# Side-chain replacements in a minibinder for a bacterial protein tyrosine phosphatase

The target is a bacterial protein tyrosine phosphatase: MEKIERRMKIVFVCTGNTCRSPMAEIVFKKLLAEKLGCHIHELPDKGFEILSGGLAAYDGMAASPNATIVVQKLGVSLEDHQSRYVDVDLIKHSDAVLVMTKNHLDIFQDRFHDQHLPVHMLSFSGSDISDPFGGDEKVYSQCLSEIQENLRHLVFKILS

The starting minibinder: QTEEEAALEEYERLVREFEEAYASGGSTAELFSLFEEIARLVARSDSERLKSYFRFFAILYEPQ

Structure prediction before any mutation:
């Protein structure tokens, strides 16, 4: 079967890039790699550029300990995650920017209107992904479950 | 403002309108009408950006 080269750049965006968007990034990478029968580090060679950032992030911050803990149960790691501020260099040439909440959507559109980038809610129902910040591991697990549900749908549709 | 920029602005407006209707449980007829309007805009725009954006939009919202 002939492989058709396809580029796809997706950027997940939340506020701080320490909780929701790092979890979304790593879970999406995991699900894509599983479906393609490859390792996460091979995704760029398959044409996937998957990133995350925060609308109010400081660069170089670690993922929340609870975010790292809950994704580790899925066999993936955020230990090397470094938060990144959303700027034009991060988001340019994206096929989609996926935000966690309607407030994120409004802020992104206001800030980057002149870039004409395709920004959408992650949730197919249009609901906000719950903010786990300040919560315990159970709160992070609930947030992760919301993210996983939407990302399983998205991966299925992308690869169909 | 270029023709492409004008098309991008109209695309963004239609997509927001579609997404608001989708999230609020808009009728199948309303959603289909908006989807077709977006498709027609993309088709007449001669823009590779809009074609790429629409491909992803269809991924998000095509019925299962």

All structures and changes in binding described here are computed, and none has been measured.

## Design 1: Y53S and F56M

Together, Y53S and F56M are predicted to be harmful relative to the starting binder, our first incumbent. Both sit in binder helix 3. Tyr53 hydrogen-bonds to the backbone of target His116 and rests against His116 and Pro118, whereas serine only grazes Pro118. Phe56 covers the target's strand residues Met8, Ile10 and Ala96; methionine trades Ile10 for Asp95. Either lost ring could explain the decline.

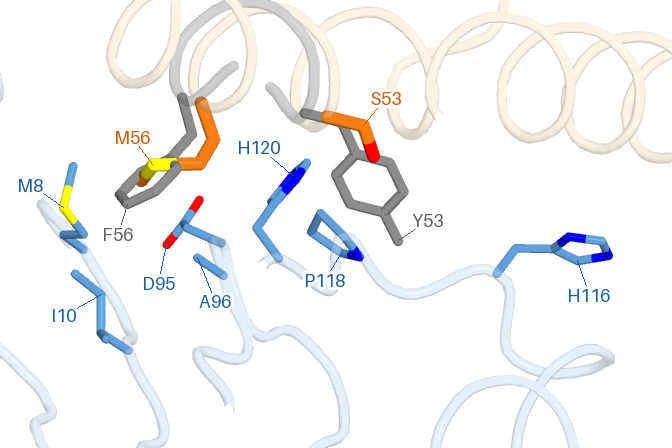
F56M and Y53S near target Met8, Ile10, Ala96, His116 and Pro118, with old side chains gray, new ones orange and target residues blue. These views use one predicted model apiece and draw its polar contacts as dashes; the text goes by what most predictions agree on, which may be fewer bonds.

## Design 2: Y53I

Y53I underperforms the incumbent in silico by a wide margin. Isoleucine still meets target Pro118, but it has no hydroxyl to offer the His116 backbone and loses that residue altogether. Binder Ser52 also loses its hydrogen bond to target Asp95, and new contacts from binder Tyr22 and Phe56 do not compensate. Hydrophobicity alone appears insufficient at position 53.

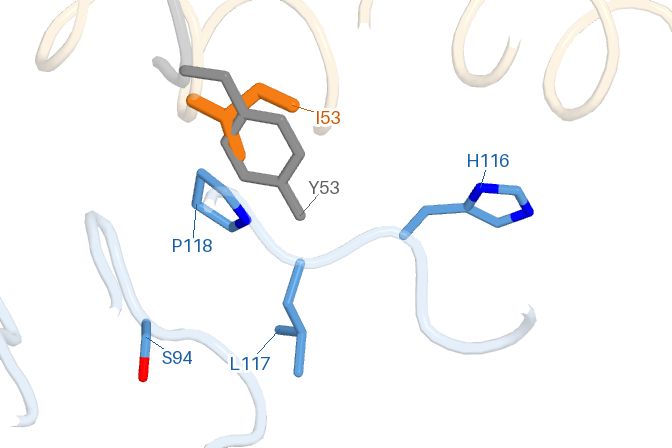
Y53I beside target His116, Leu117 and Pro118.

## Design 3: R16S and Y53V

The pairing of R16S with Y53V is computed to be strongly unfavorable, and the binder cannot be placed reliably. Arg16, in helix 1, only brushes target Gln109 in the incumbent. Valine, like isoleucine, lacks tyrosine's reach and hydroxyl, so position 53 is the likelier culprit, though R16S may contribute.

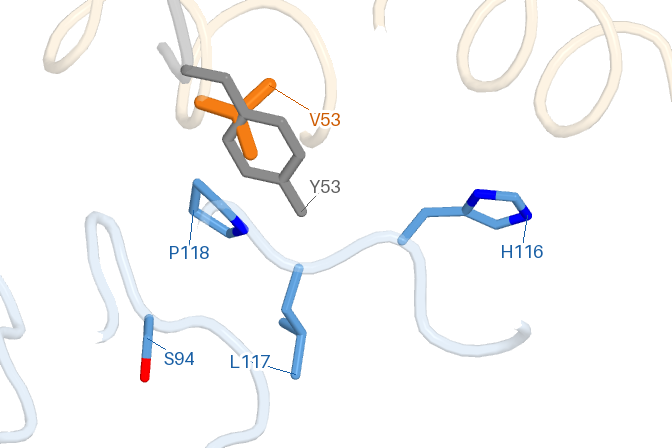
Y53V with target His116, Leu117 and Pro118.

## Design 4: E12L and Y22L

E12L and Y22L, both in helix 1, are predicted to be harmless but bring no gain, so the incumbent stays. Leu12 gives up glutamate's hydrogen bond to target His116 while spreading across His116, Leu117 and Pro118. Leu22 meets target Ser125, where tyrosine only skimmed Phe124. Added packing may offset the missing hydrogen bond.

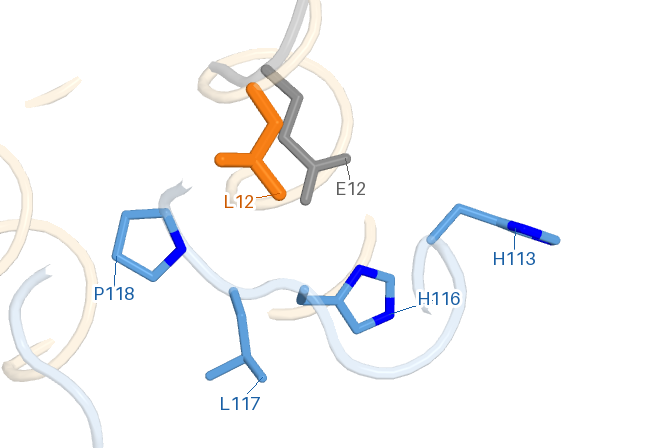
E12L next to target His116, Leu117 and Pro118.

## Design 5: L8V

L8V is computed to be unfavorable. Either side chain at this helix 1 position touches target His116, but with valine, binder Arg49 loses its hydrogen bonds to the backbone of target Gln115 and His116. Leucine's extra length may help hold that loop where the arginine can reach it.

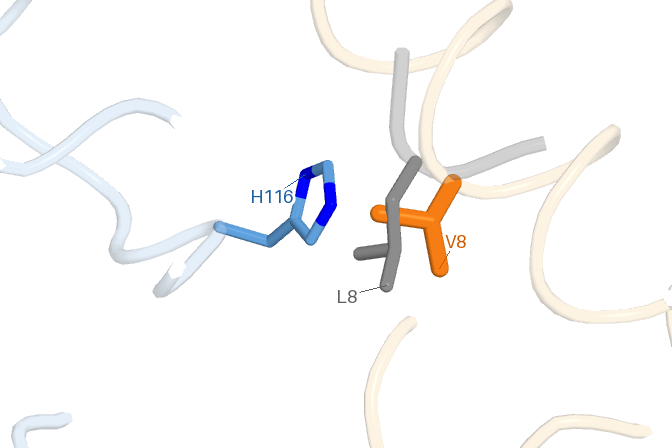
L8V beside target His116.

## Design 6: R49Y and Y61F

With R49Y and Y61F, the binder underperforms badly in silico and has no trustworthy placement. Arg49, in helix 3, has a long, flexible side chain whose guanidinium suits the backbone carbonyls of target Gln115 and His116. Tyrosine is a poor mimic of that. Binder Tyr61 has only glancing contact with target Lys157, so I suspect R49Y, although the pair leaves this unproven.

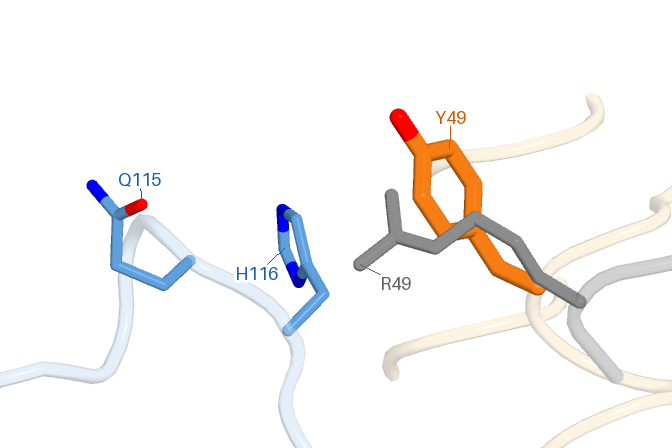
R49Y near target Gln115 and His116.

## Design 7: E19N

The replacement E19N is predicted to be harmful. Glu19 reaches from helix 1 to hydrogen-bond with His120 on a target strand, while the shorter, neutral asparagine makes no lasting contact here. Glutamate's length, charge or both probably suit this histidine.

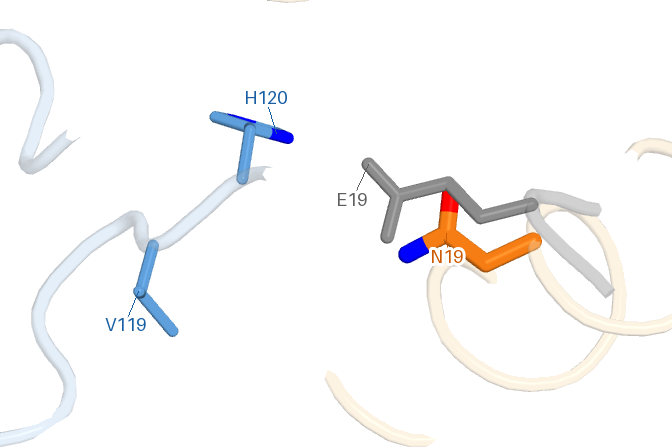
E19N opposite target Val119 and His120.

## Design 8: A23I and S52R

Combining A23I and S52R is computed to be favorable, and this design becomes the incumbent. In helix 1, Ala23 scarcely reaches the target loop at Ser125 and Gly126, whereas the bulkier isoleucine settles against Gly126. In helix 3, Ser52's hydrogen bond to target Asp95 becomes a salt bridge from arginine. Both are plausible gains, and the credit cannot be divided.

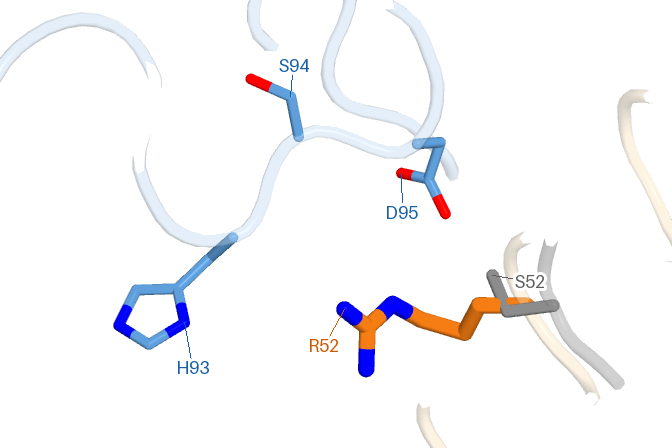
S52R alongside target His93, Ser94 and Asp95.

## Design 9: E9A and I59V

E9A with I59V underperforms the new incumbent in silico. Alanine removes the faint contact between Glu9, in helix 1, and target His116. Ile59, in helix 3, lies against Lys157 and Ile158 of a target helix and makes a backbone hydrogen bond to Lys157. Valine keeps only the packing with Lys157. That looks like the larger loss, but neither replacement is isolated.

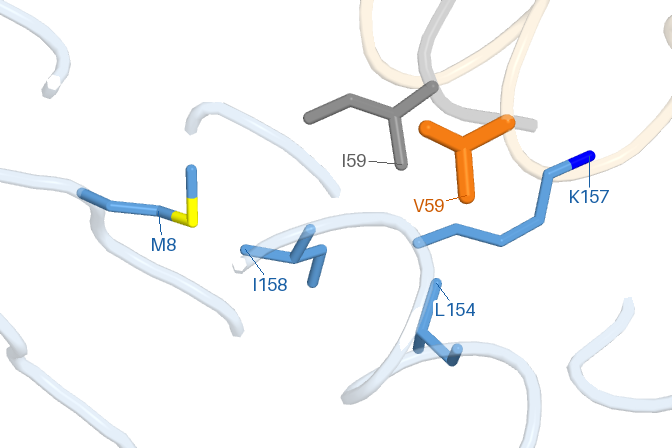
I59V among target Met8, Leu154, Lys157 and Ile158.

## Design 10: L8N

L8N is predicted to be harmful. Asparagine still touches target His116, but farther along helix 1, Ile23 loses target Gly126. With valine also unfavorable, position 8 seems to need both leucine's size and its nonpolar character, perhaps to seat the helix.

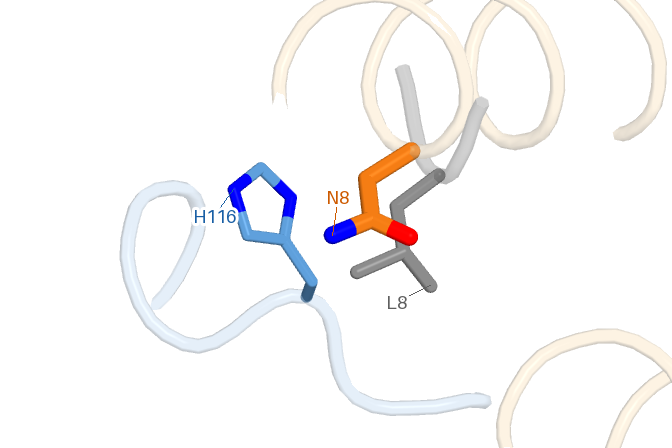
L8N against target His116.

## Design 11: E19S and Y53E

For E19S plus Y53E, the computed effect is very unfavorable. Ser19 loses the hydrogen bond to target His120. Glu53 only grazes target His116, giving up Pro118 and the backbone hydrogen bond, which a carboxylate cannot donate. Binder Ile23 also leaves target Gly126. Both positions have suffered from single replacements, so both may contribute.

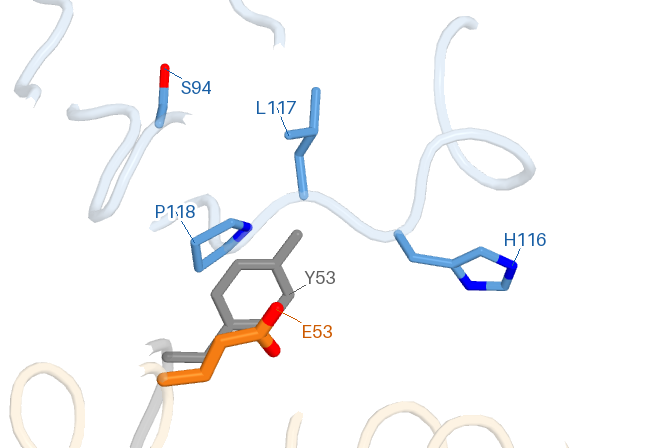
Y53E near target His116, Leu117 and Pro118.

## Design 12: E12Y and R55M

E12Y and R55M together underperform in silico. Tyr12 abandons glutamate's hydrogen bond and packing with target His116 for slight contact with Leu117 and Val119. At position 55, in helix 3, neither arginine nor methionine engages the target consistently. Binder Arg52 also ends up near target Arg6, so like-charge repulsion may add to the cost.

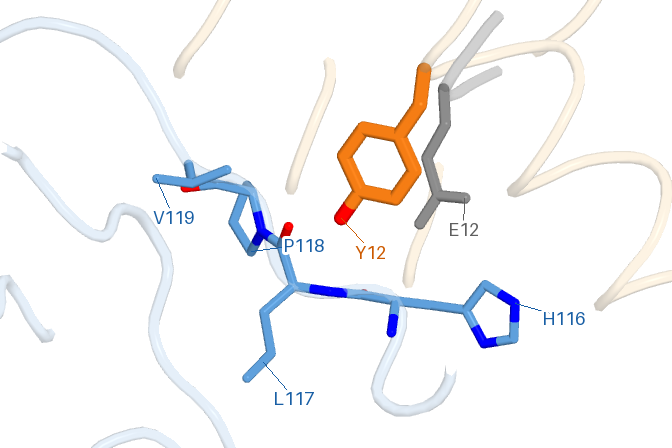
E12Y with target His116, Leu117, Pro118 and Val119.

## Design 13: L60V

L60V is predicted to be helpful and joins A23I and S52R in the incumbent. Leu60, in helix 3, contacts target His120 and Phe124, while valine keeps only Phe124. Elsewhere, binder Ile23 gains target Ser125, Phe56 gains Asp95, and Arg52 gains His93 while losing its salt bridge to Asp95. The smaller side chain may let the binder settle into a better overall fit.

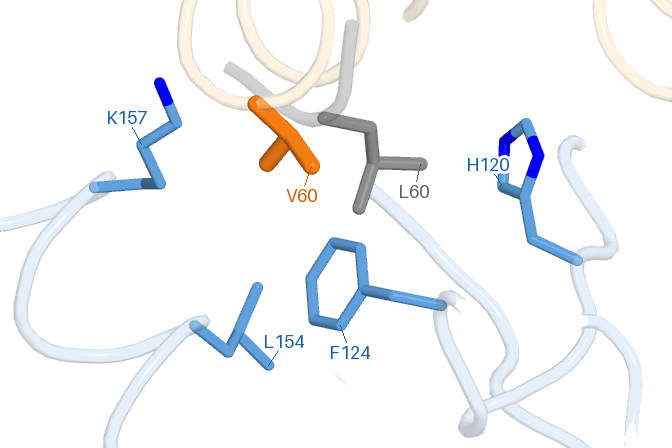
L60V among target His120, Phe124, Leu154 and Lys157.

## Design 14: Y22L and F35Y

Y22L paired with F35Y is computed to be unfavorable. Leu22 only skims target Phe124 and Ser125, and position 35, in helix 2, has no stable target contact before or after. Binder Arg52 regains its salt bridge, but the contacts gained with L60V disappear. Y22L was tolerated in design 4, so the added hydroxyl at 35 may disturb the binder itself. The local contacts do not settle it.

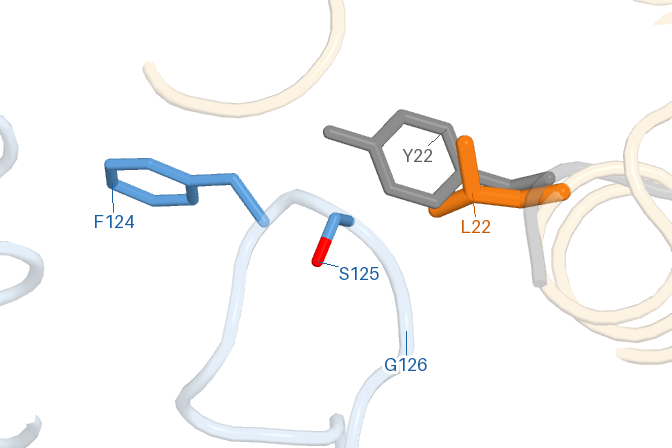
Y22L near target Phe124, Ser125 and Gly126, with the old binder overlaid on the new pose.

## Design 15: E5F and F56L

E5F and F56L are predicted to be very harmful. In helix 1, Phe5 makes fuller contact with target His116 than glutamate does. However, binder Phe56 in this incumbent spans target Asp95, Ala96, His120 and Leu154, and leucine exchanges them all for Ile158. Binder Arg49 also loses its hydrogen bond to target Gln115. Removing the broad ring at 56 is the likelier cause.

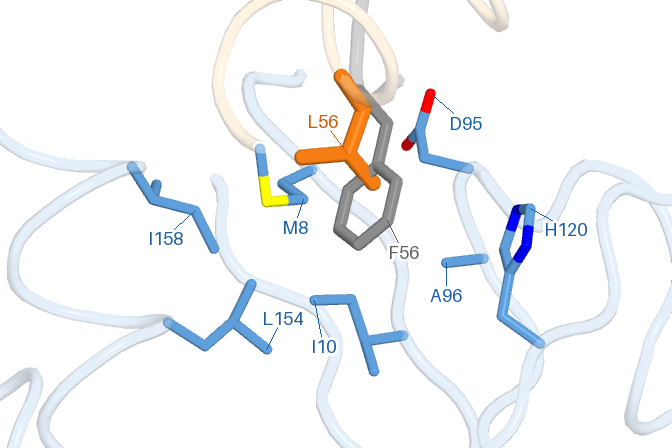
F56L amid target Asp95, Ala96, His120, Leu154 and Ile158.

## Design 16: E19N

On the current incumbent, E19N underperforms severely in silico. This time asparagine does hydrogen-bond to target His120, and to the Val119 backbone too. Binder Arg16 and Tyr22 gain contacts, but Ile23 loses target Ser125 and Gly126, and Arg52 loses His93. A hydrogen bond alone is evidently not enough. The shorter side chain may reach only by shifting the helix, or glutamate's charge may matter.

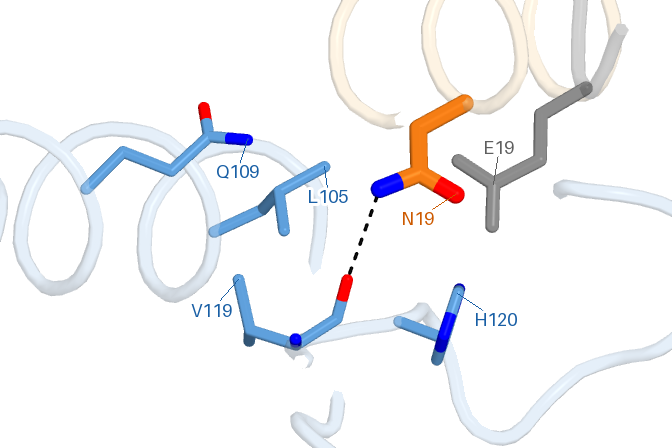
E19N with target Gln109, Val119 and His120.

## Design 17: E9Y and F56H

The combination of E9Y and F56H is computed to be highly unfavorable, leaving the binding position uncertain. Binder Glu9 lies against target His116 in this incumbent, and tyrosine might crowd it. Histidine at 56 is aromatic, but smaller and more polar than phenylalanine, and probably ill suited to target Ala96 and Leu154. Either could be responsible.

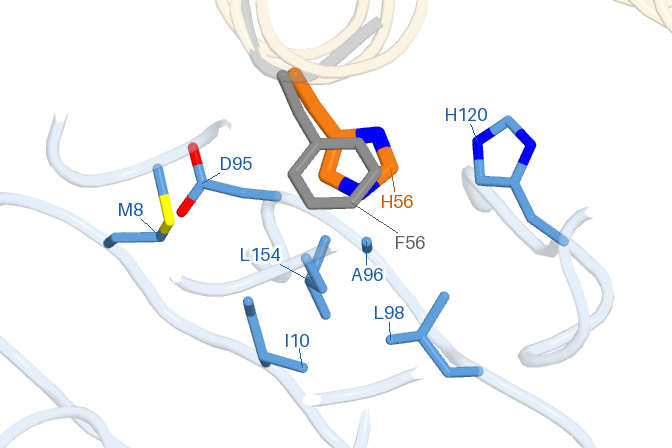
F56H near target Asp95, Ala96, His120 and Leu154, with the variant overlaid on the earlier design's pose.

## Design 18: Y53R and V60L

Y53R with V60L is predicted to be strongly harmful. Arg53 keeps the hydrogen bond to the target His116 backbone and the Pro118 contact, but no longer lies against His116. Leu60 regains target His120, undoing a helpful replacement. The binder shifts, so that its Tyr22 engages the target's Phe124 loop while Ile23 leaves it and Glu9 loses His116. The reversal probably accounts for some of the decline and the lost ring for more.

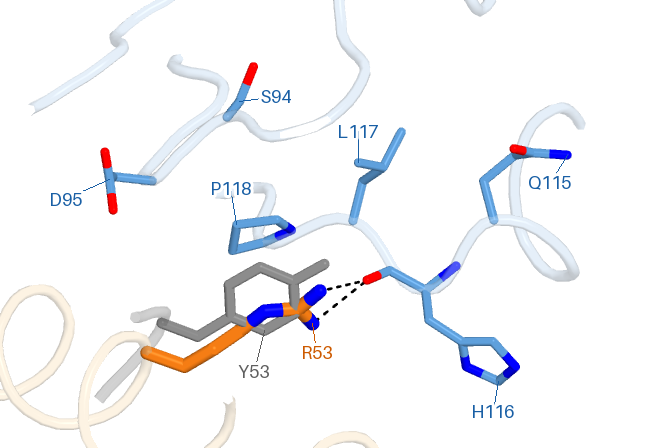
Y53R beside target Gln115, His116 and Pro118.

## What this target wants from a binder

The best design overall is design 13, carrying A23I, S52R and L60V: QTEEEAALEEYERLVREFEEAYISGGSTAELFSLFEEIARLVARSDSERLKRYFRFFAIVYEPQ

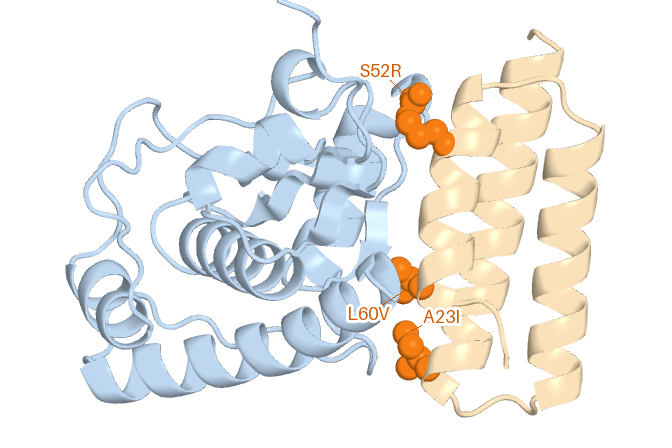
The final complex, with the target pale blue, the binder pale orange and side chains that differ from the start as orange spheres.

It is predicted to bind far better than the starting binder, with a confidently modelled interface.

Around the target's His116 loop, the predictions favor binder Tyr53, which combines a flat ring with a hydrogen-bond donor, and Leu8 over shorter or polar alternatives. Binder Arg49 bonds to the neighboring Gln115 backbone. Binder Glu12 bonds to His116, although leucine there is tolerated alongside Y22L.

At the target's strands, they favor binder Glu19 facing His120 and the large nonpolar ring of Phe56 over Ala96, with the caveat that position 56 is never changed alone. Next door, binder Ile59 covers target Lys157 and Ile158, and the compact Val60 is preferred to leucine against Phe124.

Binder Ile23 and Arg52 are favored as a pair, one against target Ser125 and Gly126, the other against His93 and Asp95. In the final model, the salt bridge to Asp95 comes from binder Arg55, which also bonds to the backbone of target Arg7.

The predictions argue against removing the binder's aromatic rings at 53 and 56, shortening Leu8 or Ile59, or giving up Glu19 or Arg49. They also warn against judging a replacement by its own contacts, since a side chain can gain a hydrogen bond while the rest of the interface fits less well.